# Side-chain swaps in a nanobody against a Leifsonia KTSC domain-containing protein

Target, a KTSC domain-containing protein from unclassified Leifsonia (possibly a single domain of it): MNHEQYVQKMSEIGYSREDAEDLIWLSKDSSDLVLRTFNFVPTAEGLYEIWISGDRDDFFRVSGPNGEEFLGTLSDAYEYVFERKRKWREKQARAQQQPE

Starting nanobody: QVKLEESGGGLVQAGGSLRLSCAASGRTDDIDIMGWFRQTPGKERELVAAIWLDDGVTHYADSVKGRFTISRDNAKSTVYLQMNSLKPEDTAVYYCAAFDLGDFQMYWGPGTQVTVSS

This is the structural model for those sequences.
């Protein structure tokens, strides 16, 4: 998944291009982090870590599907963000449509 | 809109164990990650352990790997931190945290003191 494919897939789940792009920061290194963003931090091997924080500077690395800290290609990082937002949208839709 | 309440802190001898609990209430359906941070006076808060509520994937700080275990009980909206082989350097206030990835909202508990004596 490249940047344009990411934007397209995000639009399919209700994100404008601007909103989809604002979720991601392509960091220069581990000291270049932005709040309220998935920070893609490059490593020496050309793979990426992902760091997140809320509205404070409490940054932490996200975990990958195997329980280890996420480490992947740029394509894997875009896929990670899309899948987490897709799951979130599904949870929202179910909460609104669950009768009791 | 999410309220977190910790329990289980206290004083313990080095090499001992404690189990922390954190119960979430309110709009918990939107919470994606729960976990524990800790802080000592004059230092920044550091992540200790986290768990994804949907699939149970966990993460630990290097300093606690093999000694601490995070677990969840989704039916009770509760997470636990089993702390074994405690060291004096584990002394801190432990904060439960919950994270909503949808709007990047962090929720914090009031904290519980853990003191490990030598």
């Amino acid at each position: 998944m490249n940047h344009e494919q990411y934007v397209q897939k995000m639009s399919e789940i209700g994100y404008s291009r601007e909103d989809a792009e604002d979720l991601i920061w392509l960091s220069k290194d581990s000291s270049d982090l932005v709040l309220r963003t998935f920070n893609f931090v490059p490593t020496a091997e050309g793979l990426y870590e992902i760091w997140i924080s809320g509205d404070r500077d409490d940054f932490f690395r996200v975990s990958g599907p195997n329980g280890e800290e996420f480490l992947g290609t740029l394509s894997d990082a875009y896929e990670y963000v899309f899948e987490r937002k897709r799951k979130w949208r599904e949870k929202q839709a179910r909460a609104q449509q669950q009768p009791e | 809109q999410v309220k977190l309440e910790e329990s289980g802190g206290g004083l313990v001898q080095a090499g001992g164990s404690l189990r922390l609990s954190c119960a979430a209430s309110g709009r918990t359906d939107d919470i994606d990650i729960m976990g524990w941070f800790r802080q000592t006076p004059g230092k920044e808060r550091e992540l200790v352990a986290a768990i994804w509520l949907d699939d149970g994937v966990t993460h630990y700080a290097d300093s606690v790997k093999g000694r601490f275990t995070i677990s969840r009980d989704n039916a009770k909206s509760t997470v636990y931190l089993q702390m074994n082989s405690l060291k004096p350097e584990d002394t801190a206030v432990y904060y439960c945290a919950a994270f909503d990835l949808g709007d990047f909202q962090m929720y914090w508990g009031p904290g519980t003191q853990v003191t490990v004596s030598s």

The target's site comprised strand residues Phe38 and Ile52, loops bearing Arg36, Phe60 and Ser63, and a basic helical face with Arg84, Lys85, Trp88 and Lys91. Numbering is sequential along each chain and follows no antibody scheme.

All structures and outcomes were model predictions, untested by experiment. Every swap was in the binder, and each design was built on and compared with the template, the best design up to that point.

## Phe99 to Ile

With Phe99 swapped to Ile, the predicted verdict was essentially no change. The CDR3 ring had rested against target Ile52, Ser53 and Gly54, whereas Ile met target Phe60. One nonpolar contact apparently substituted for another, and the template was kept.

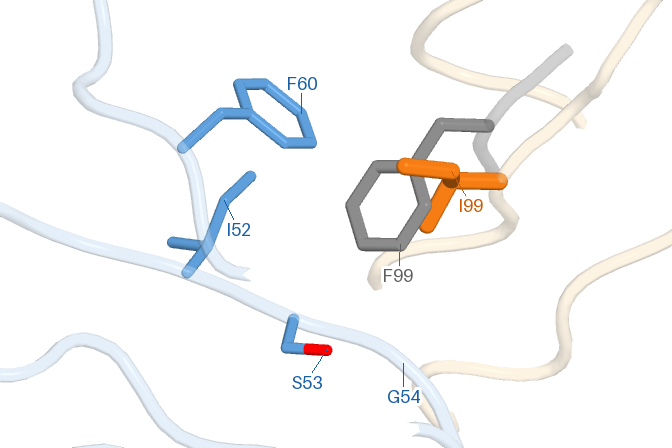
Phe99 to Ile near target Ile52, Ser53, Gly54 and Phe60, with the old side chain gray, the new one orange and target residues blue. Throughout, dashed lines are the polar contacts of just the one model drawn; a bond that most other predictions lack is treated as absent in the text.

## Gly102 to Asp

When Gly102 became Asp, the binder was predicted to bind better. Gly had offered only a backbone hydrogen bond to target Lys85. Asp kept it, formed a salt bridge with target Arg84 and lay against Trp88. A carboxylate plausibly suited this basic helix, and the design became the template.

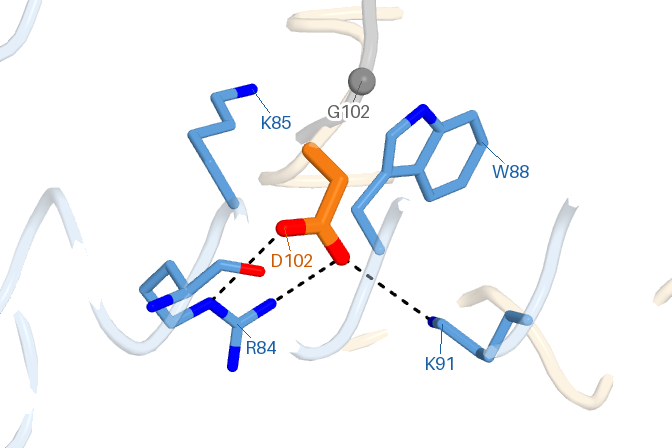
Gly102 to Asp near target Arg84, Lys85, Trp88 and Lys91.

## Asp103 to Pro, Phe104 to Trp and Met106 to Leu

The variant with Pro103, Trp104 and Leu106 was predicted to bind less favorably than the template. Asp103 and Phe104 had made backbone hydrogen bonds to target Arg36, and Met106 had grazed target Gly54. The variant could not be placed reliably, so the cause was unresolved and it was dropped.

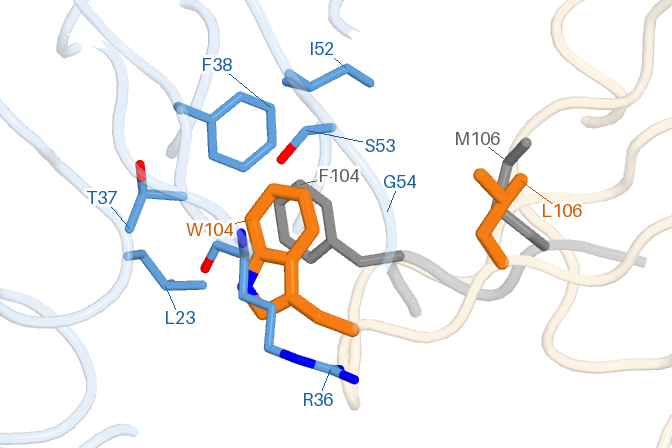
Phe104 to Trp and Met106 to Leu near target Arg36, Phe38, Ile52 and Gly54.

## Phe104 to Trp

Evaluated alone, Phe104 to Trp neither helped nor hurt predicted binding. Both rings covered target Arg36, Thr37 and Phe38, but Trp reached Gly54 in place of Ile52 and lost the backbone hydrogen bond to Arg36. The patch seemed to accept either aromatic, and Phe stayed.

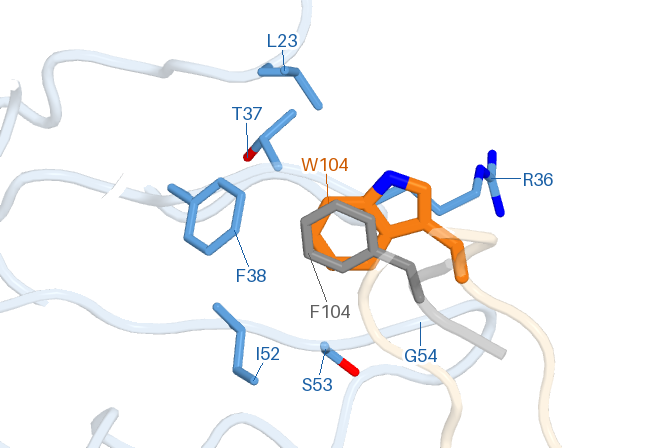
Phe104 to Trp near target Arg36, Thr37, Phe38, Ile52 and Gly54.

## Asp30 to Gln, Val57 to Trp, Asp100 to Glu and Met106 to Glu

With Gln30, Trp57, Glu100 and Glu106 introduced, the computed verdict was impairment. The swaps removed the charge that paired Asp30 with target Lys91 and enlarged the residue beside target Gly67. Asp100 had lacked a steady partner, and Met106 had been peripheral. No dependable complex emerged to explain the loss, and the template stood.

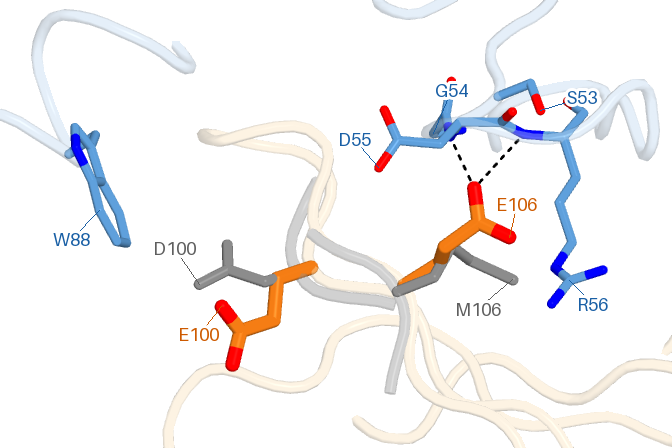
Met106 to Glu and Asp100 to Glu near target Gly54, Asp55, Arg56 and Trp88.

## Asp32 to Val, Ile33 to Met, Asp103 to Asn and Met106 to Leu

With Val32, Met33, Asn103 and Leu106, the binder was expected to bind worse. Val32 gave up a salt bridge with target Arg84, and Leu106 lost a faint contact. Met33 reached target Phe60, while Asn103 kept the backbone bond to target Arg36. The missing CDR1 charge was a plausible but unisolated cause, and the design was discarded.

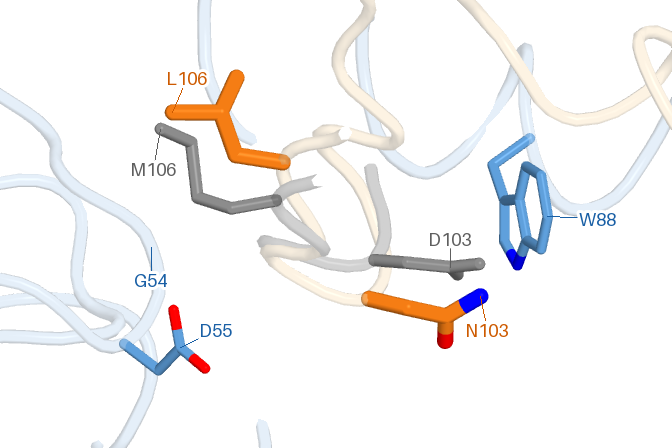
Asp103 to Asn and Met106 to Leu near target Gly54, Asp55 and Trp88.

## Asp55 to Thr

The Thr55 variant was computed to bind about as favorably as the template. In CDR2, Asp had only brushed target Ser63, Gly64 and Gly67, and Thr held no lasting contact. Little was lost or gained, and the template remained.

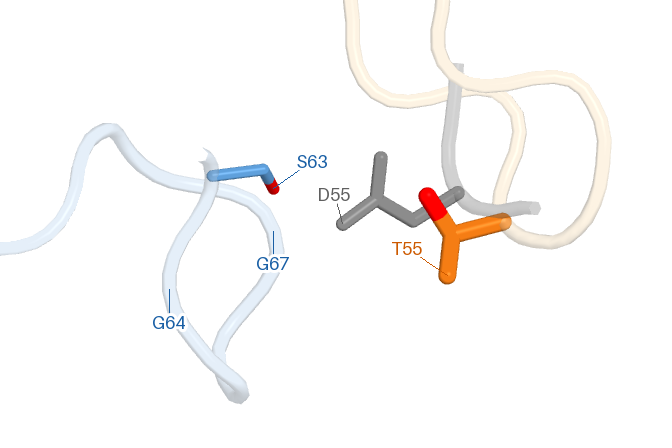
Asp55 to Thr near target Ser63, Gly64 and Gly67.

## Asp55 to Thr, Val57 to Leu and Phe104 to Trp

Evaluated together, Thr55, Leu57 and Trp104 greatly helped predicted binding. Val57 had touched only target Gly67, whereas the longer Leu spanned Ser63, Gly67, Glu68 and Glu69. Thr55 now hydrogen-bonded to target Ser63 and leaned on Gly67, while Trp104 covered the same residues as Phe.

Because Thr55 and Trp104 had each been neutral alone, the gain probably arose from Leu57 or from cooperation among the swaps. All three entered the template.

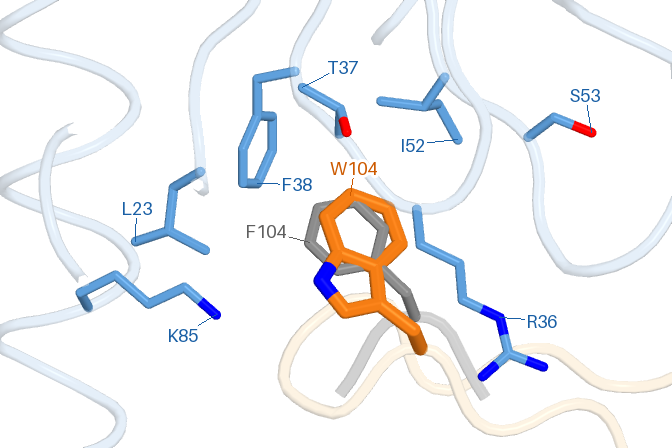
Phe104 to Trp near target Arg36, Thr37, Phe38 and Ile52.

## Leu57 to Arg

For Leu57 to Arg, the modelled verdict was severe impairment. Arg stayed against target Gly67, Glu68 and Glu69, adding a salt bridge with Glu69 and hydrogen bonds to Ser63 and the Arg61 backbone. These contacts did not explain the loss, though stripping water from a charged group may have cost more than they returned. Leu was retained.

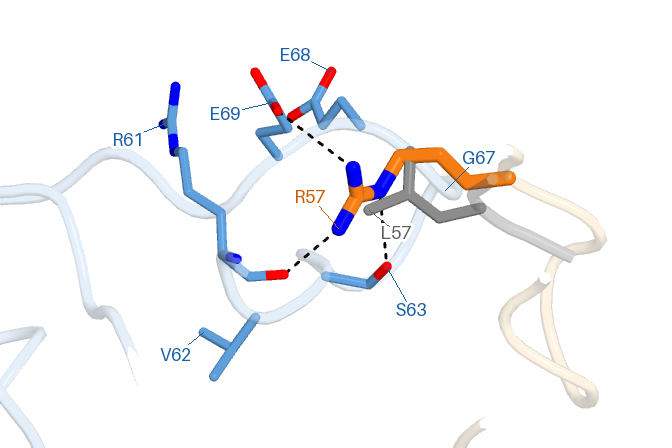
Leu57 to Arg near target Arg61, Ser63, Gly67, Glu68 and Glu69.

## Trp104 to Thr

When Trp104 became Thr, the binder was predicted to bind worse. Thr hydrogen-bonded to target Arg36 and stayed against it, but left Thr37, Phe38 and Ile52 uncovered. A small polar residue apparently could not replace the broad surface of Phe or Trp, so the template was unchanged.

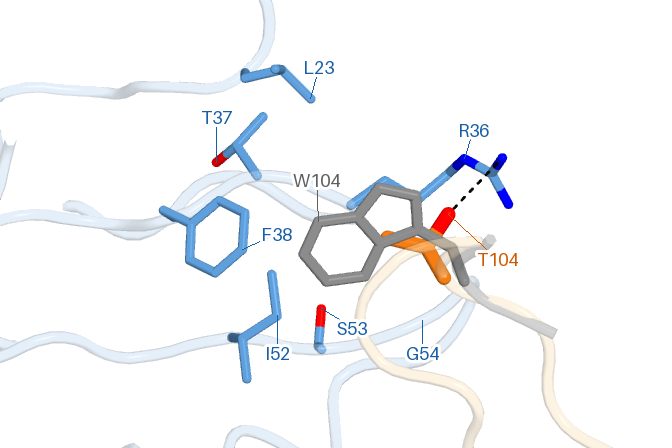
Trp104 to Thr near target Arg36, Thr37, Phe38 and Ile52.

## Asp29 to Ile, Asp30 to Gly, Thr55 to Asn and His59 to Ala

In the modelled complex, the variant with Ile29, Gly30, Asn55 and Ala59 was predicted to bind far less favorably. CDR1 lost the light touch of Asp29 and the salt bridge of Asp30, both with target Lys91. Asn55 still bonded to target Ser63 but left Gly67, and Ala59 no longer reached target Phe60. These losses could not be weighed separately, and the design was dropped.

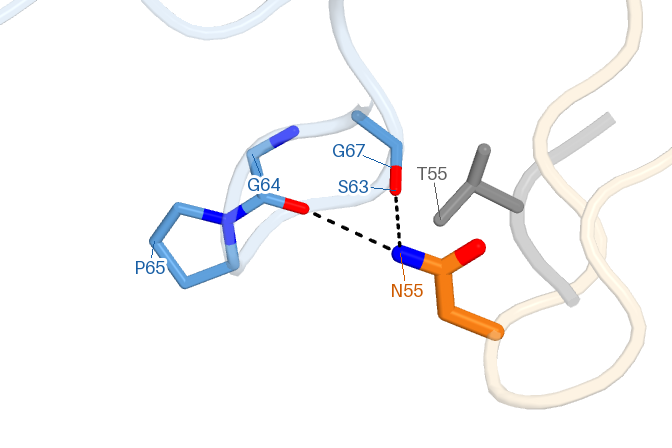
Thr55 to Asn near target Ser63, Gly64, Pro65 and Gly67.

## Trp52 to Asn

Evaluated singly, Trp52 to Asn badly hurt predicted binding. The CDR2 indole had lain against target Val62 and Ser63, and with Asn no credible binding arrangement was found. The large ring probably anchored this loop, and it was kept.

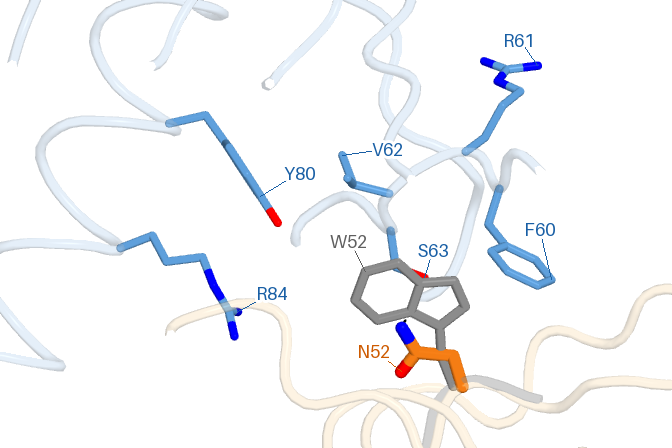
Trp52 to Asn near target Phe60, Arg61, Val62 and Ser63.

## Ile33 to Val, Asp54 to Glu, Asp103 to Pro and Gln105 to Glu

With Val33, Glu54, Pro103 and Glu105 introduced, the predicted verdict was improvement. Val33 preserved the contact with target Phe60, and Pro103 settled against target Trp88 where Asp had lacked a steady partner. Positions 54 and 105 remained without stable contacts.

Elsewhere, binder Trp52 gained a hydrogen bond to the target Arg61 backbone, and binder Phe99 moved from target Ile52 and Ser53 to Phe60. Proline stacks well against an indole, but its contribution was not isolated. The whole set joined the template.

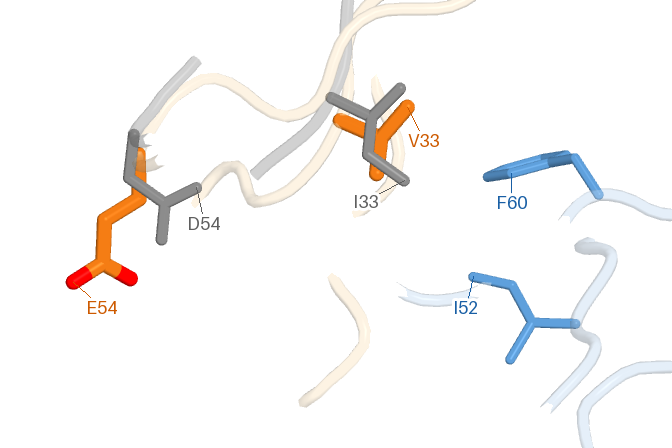
Ile33 to Val and Asp54 to Glu, with target Ile52 and Phe60.

## Trp52 to Met, Thr55 to Gln and Trp104 to His

With Met52, Gln55 and His104, the binder was expected to bind much worse. The swaps replaced the indoles covering target Phe60 and Phe38, along with the hydroxyl beside target Ser63. Reduced aromatic surface was a reasonable suspect, but the modelled complex was too uncertain to assign a cause. The template stood.

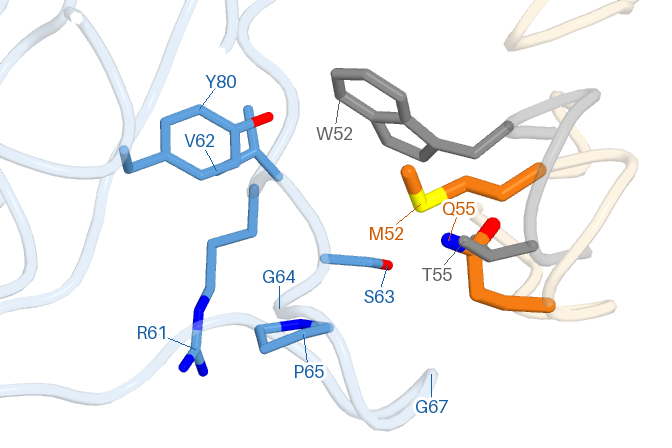
Trp52 to Met and Thr55 to Gln near target Arg61, Val62, Ser63 and Gly67.

## Asp29 to Gln, Asp30 to Arg, Trp52 to Phe and Phe99 to Met

The variant with Gln29, Arg30, Phe52 and Met99 was computed to bind far less favorably than the template. Gln29 made a backbone hydrogen bond with target Lys91, but Arg30 exchanged the salt bridge to Lys91 for contact with Trp88. Phe52, lacking the indole NH, lost the bond to the target Arg61 backbone as well as contact with target Ile52. Met99 kept target Phe60 but left Gly54. Any of these could have contributed, and none was adopted.

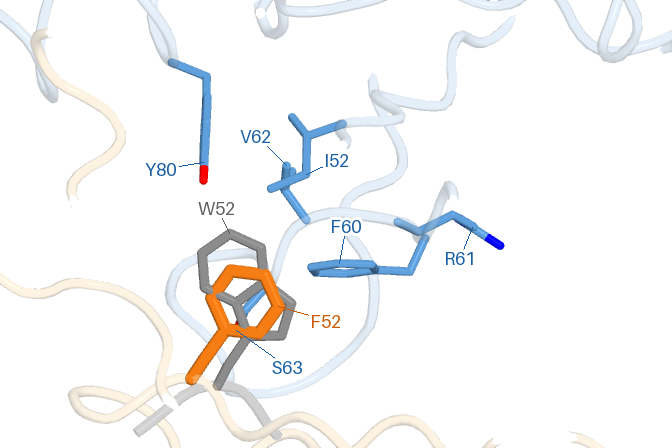
Trp52 to Phe near target Ile52, Phe60, Arg61, Val62 and Ser63.

## Phe99 to Tyr

Evaluated alone, Phe99 to Tyr helped predicted binding. Tyr met the same target residues, Gly54 and Phe60, with no hydrogen bond evident for its hydroxyl. Binder Ala50 and Leu101 gained contact with target Phe60 and Phe38, respectively, while binder Leu47 lost a backbone bond to target Asp58. The benefit may therefore have come from a subtle reseating. This design became the template.

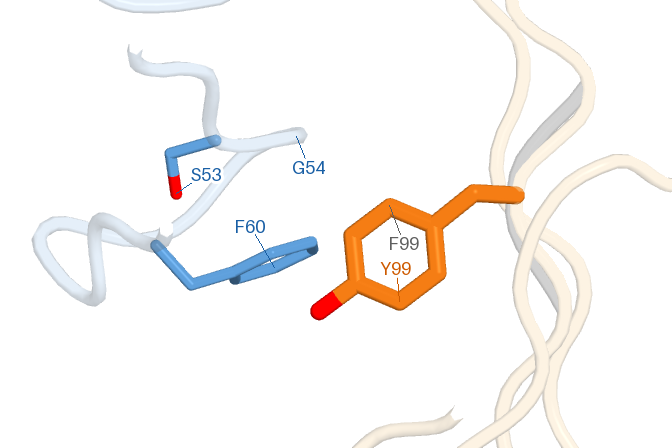
Phe99 to Tyr near target Ser53, Gly54 and Phe60.

## Leu57 to Ile, Tyr99 to Arg and Asp102 to Glu

For Ile57, Arg99 and Glu102 together, the computed verdict was severe impairment. The swaps altered the branching beside target Gly67, replaced the ring beside target Phe60 with a charge, and lengthened the acid that bridged target Arg84 and Lys85. No trustworthy structure was obtained to separate their effects, and the template was kept.

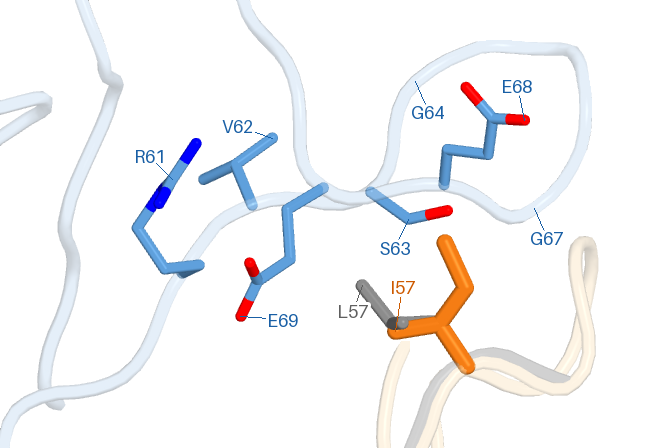
Leu57 to Ile, laid onto the template's pose, near target Ser63, Gly67, Glu68 and Glu69.

## The final design

The best design overall was the template completed by Phe99 to Tyr: QVKLEESGGGLVQAGGSLRLSCAASGRTDDIDVMGWFRQTPGKERELVAAIWLETGLTHYADSVKGRFTISRDNAKSTVYLQMNSLKPEDTAVYYCAAYDLDPWEMYWGPGTQVTVSS

It carried Val33, Glu54, Thr55, Leu57, Tyr99, Asp102, Pro103, Trp104 and Glu105. It was predicted to bind far better than the starting nanobody, with a confidently modelled interface.

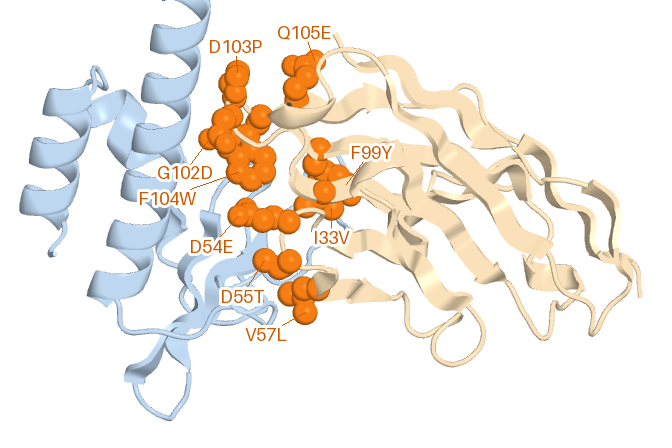
The final complex, with the target pale blue, the binder pale orange and side chains that differ from the start as orange spheres.

## What the predictions favored against this target

The predictions favored acids facing the basic helix: binder Asp102 against target Arg84 and Lys85, Asp32 near Arg84, and Asp29 and Asp30 near Lys91. Only Asp102 was isolated, although every design that removed a CDR1 acid fared worse.

They also favored large aromatics at the center: binder Trp52 along target Phe60 to Ser63, Phe or Trp at 104 over target Phe38 and Ile52, and Tyr99 beside target Phe60. Binder Leu101 supplied further nonpolar contact. Within successful combinations, binder Leu57 and Thr55 fitted the target loop around Ser63 and Gly67, and Pro103 met target Trp88.

The predictions argued against small polar residues at binder positions 52 and 104, and against Arg at 57 despite its salt bridge. Swaps that were neutral alone remained worth testing in combination.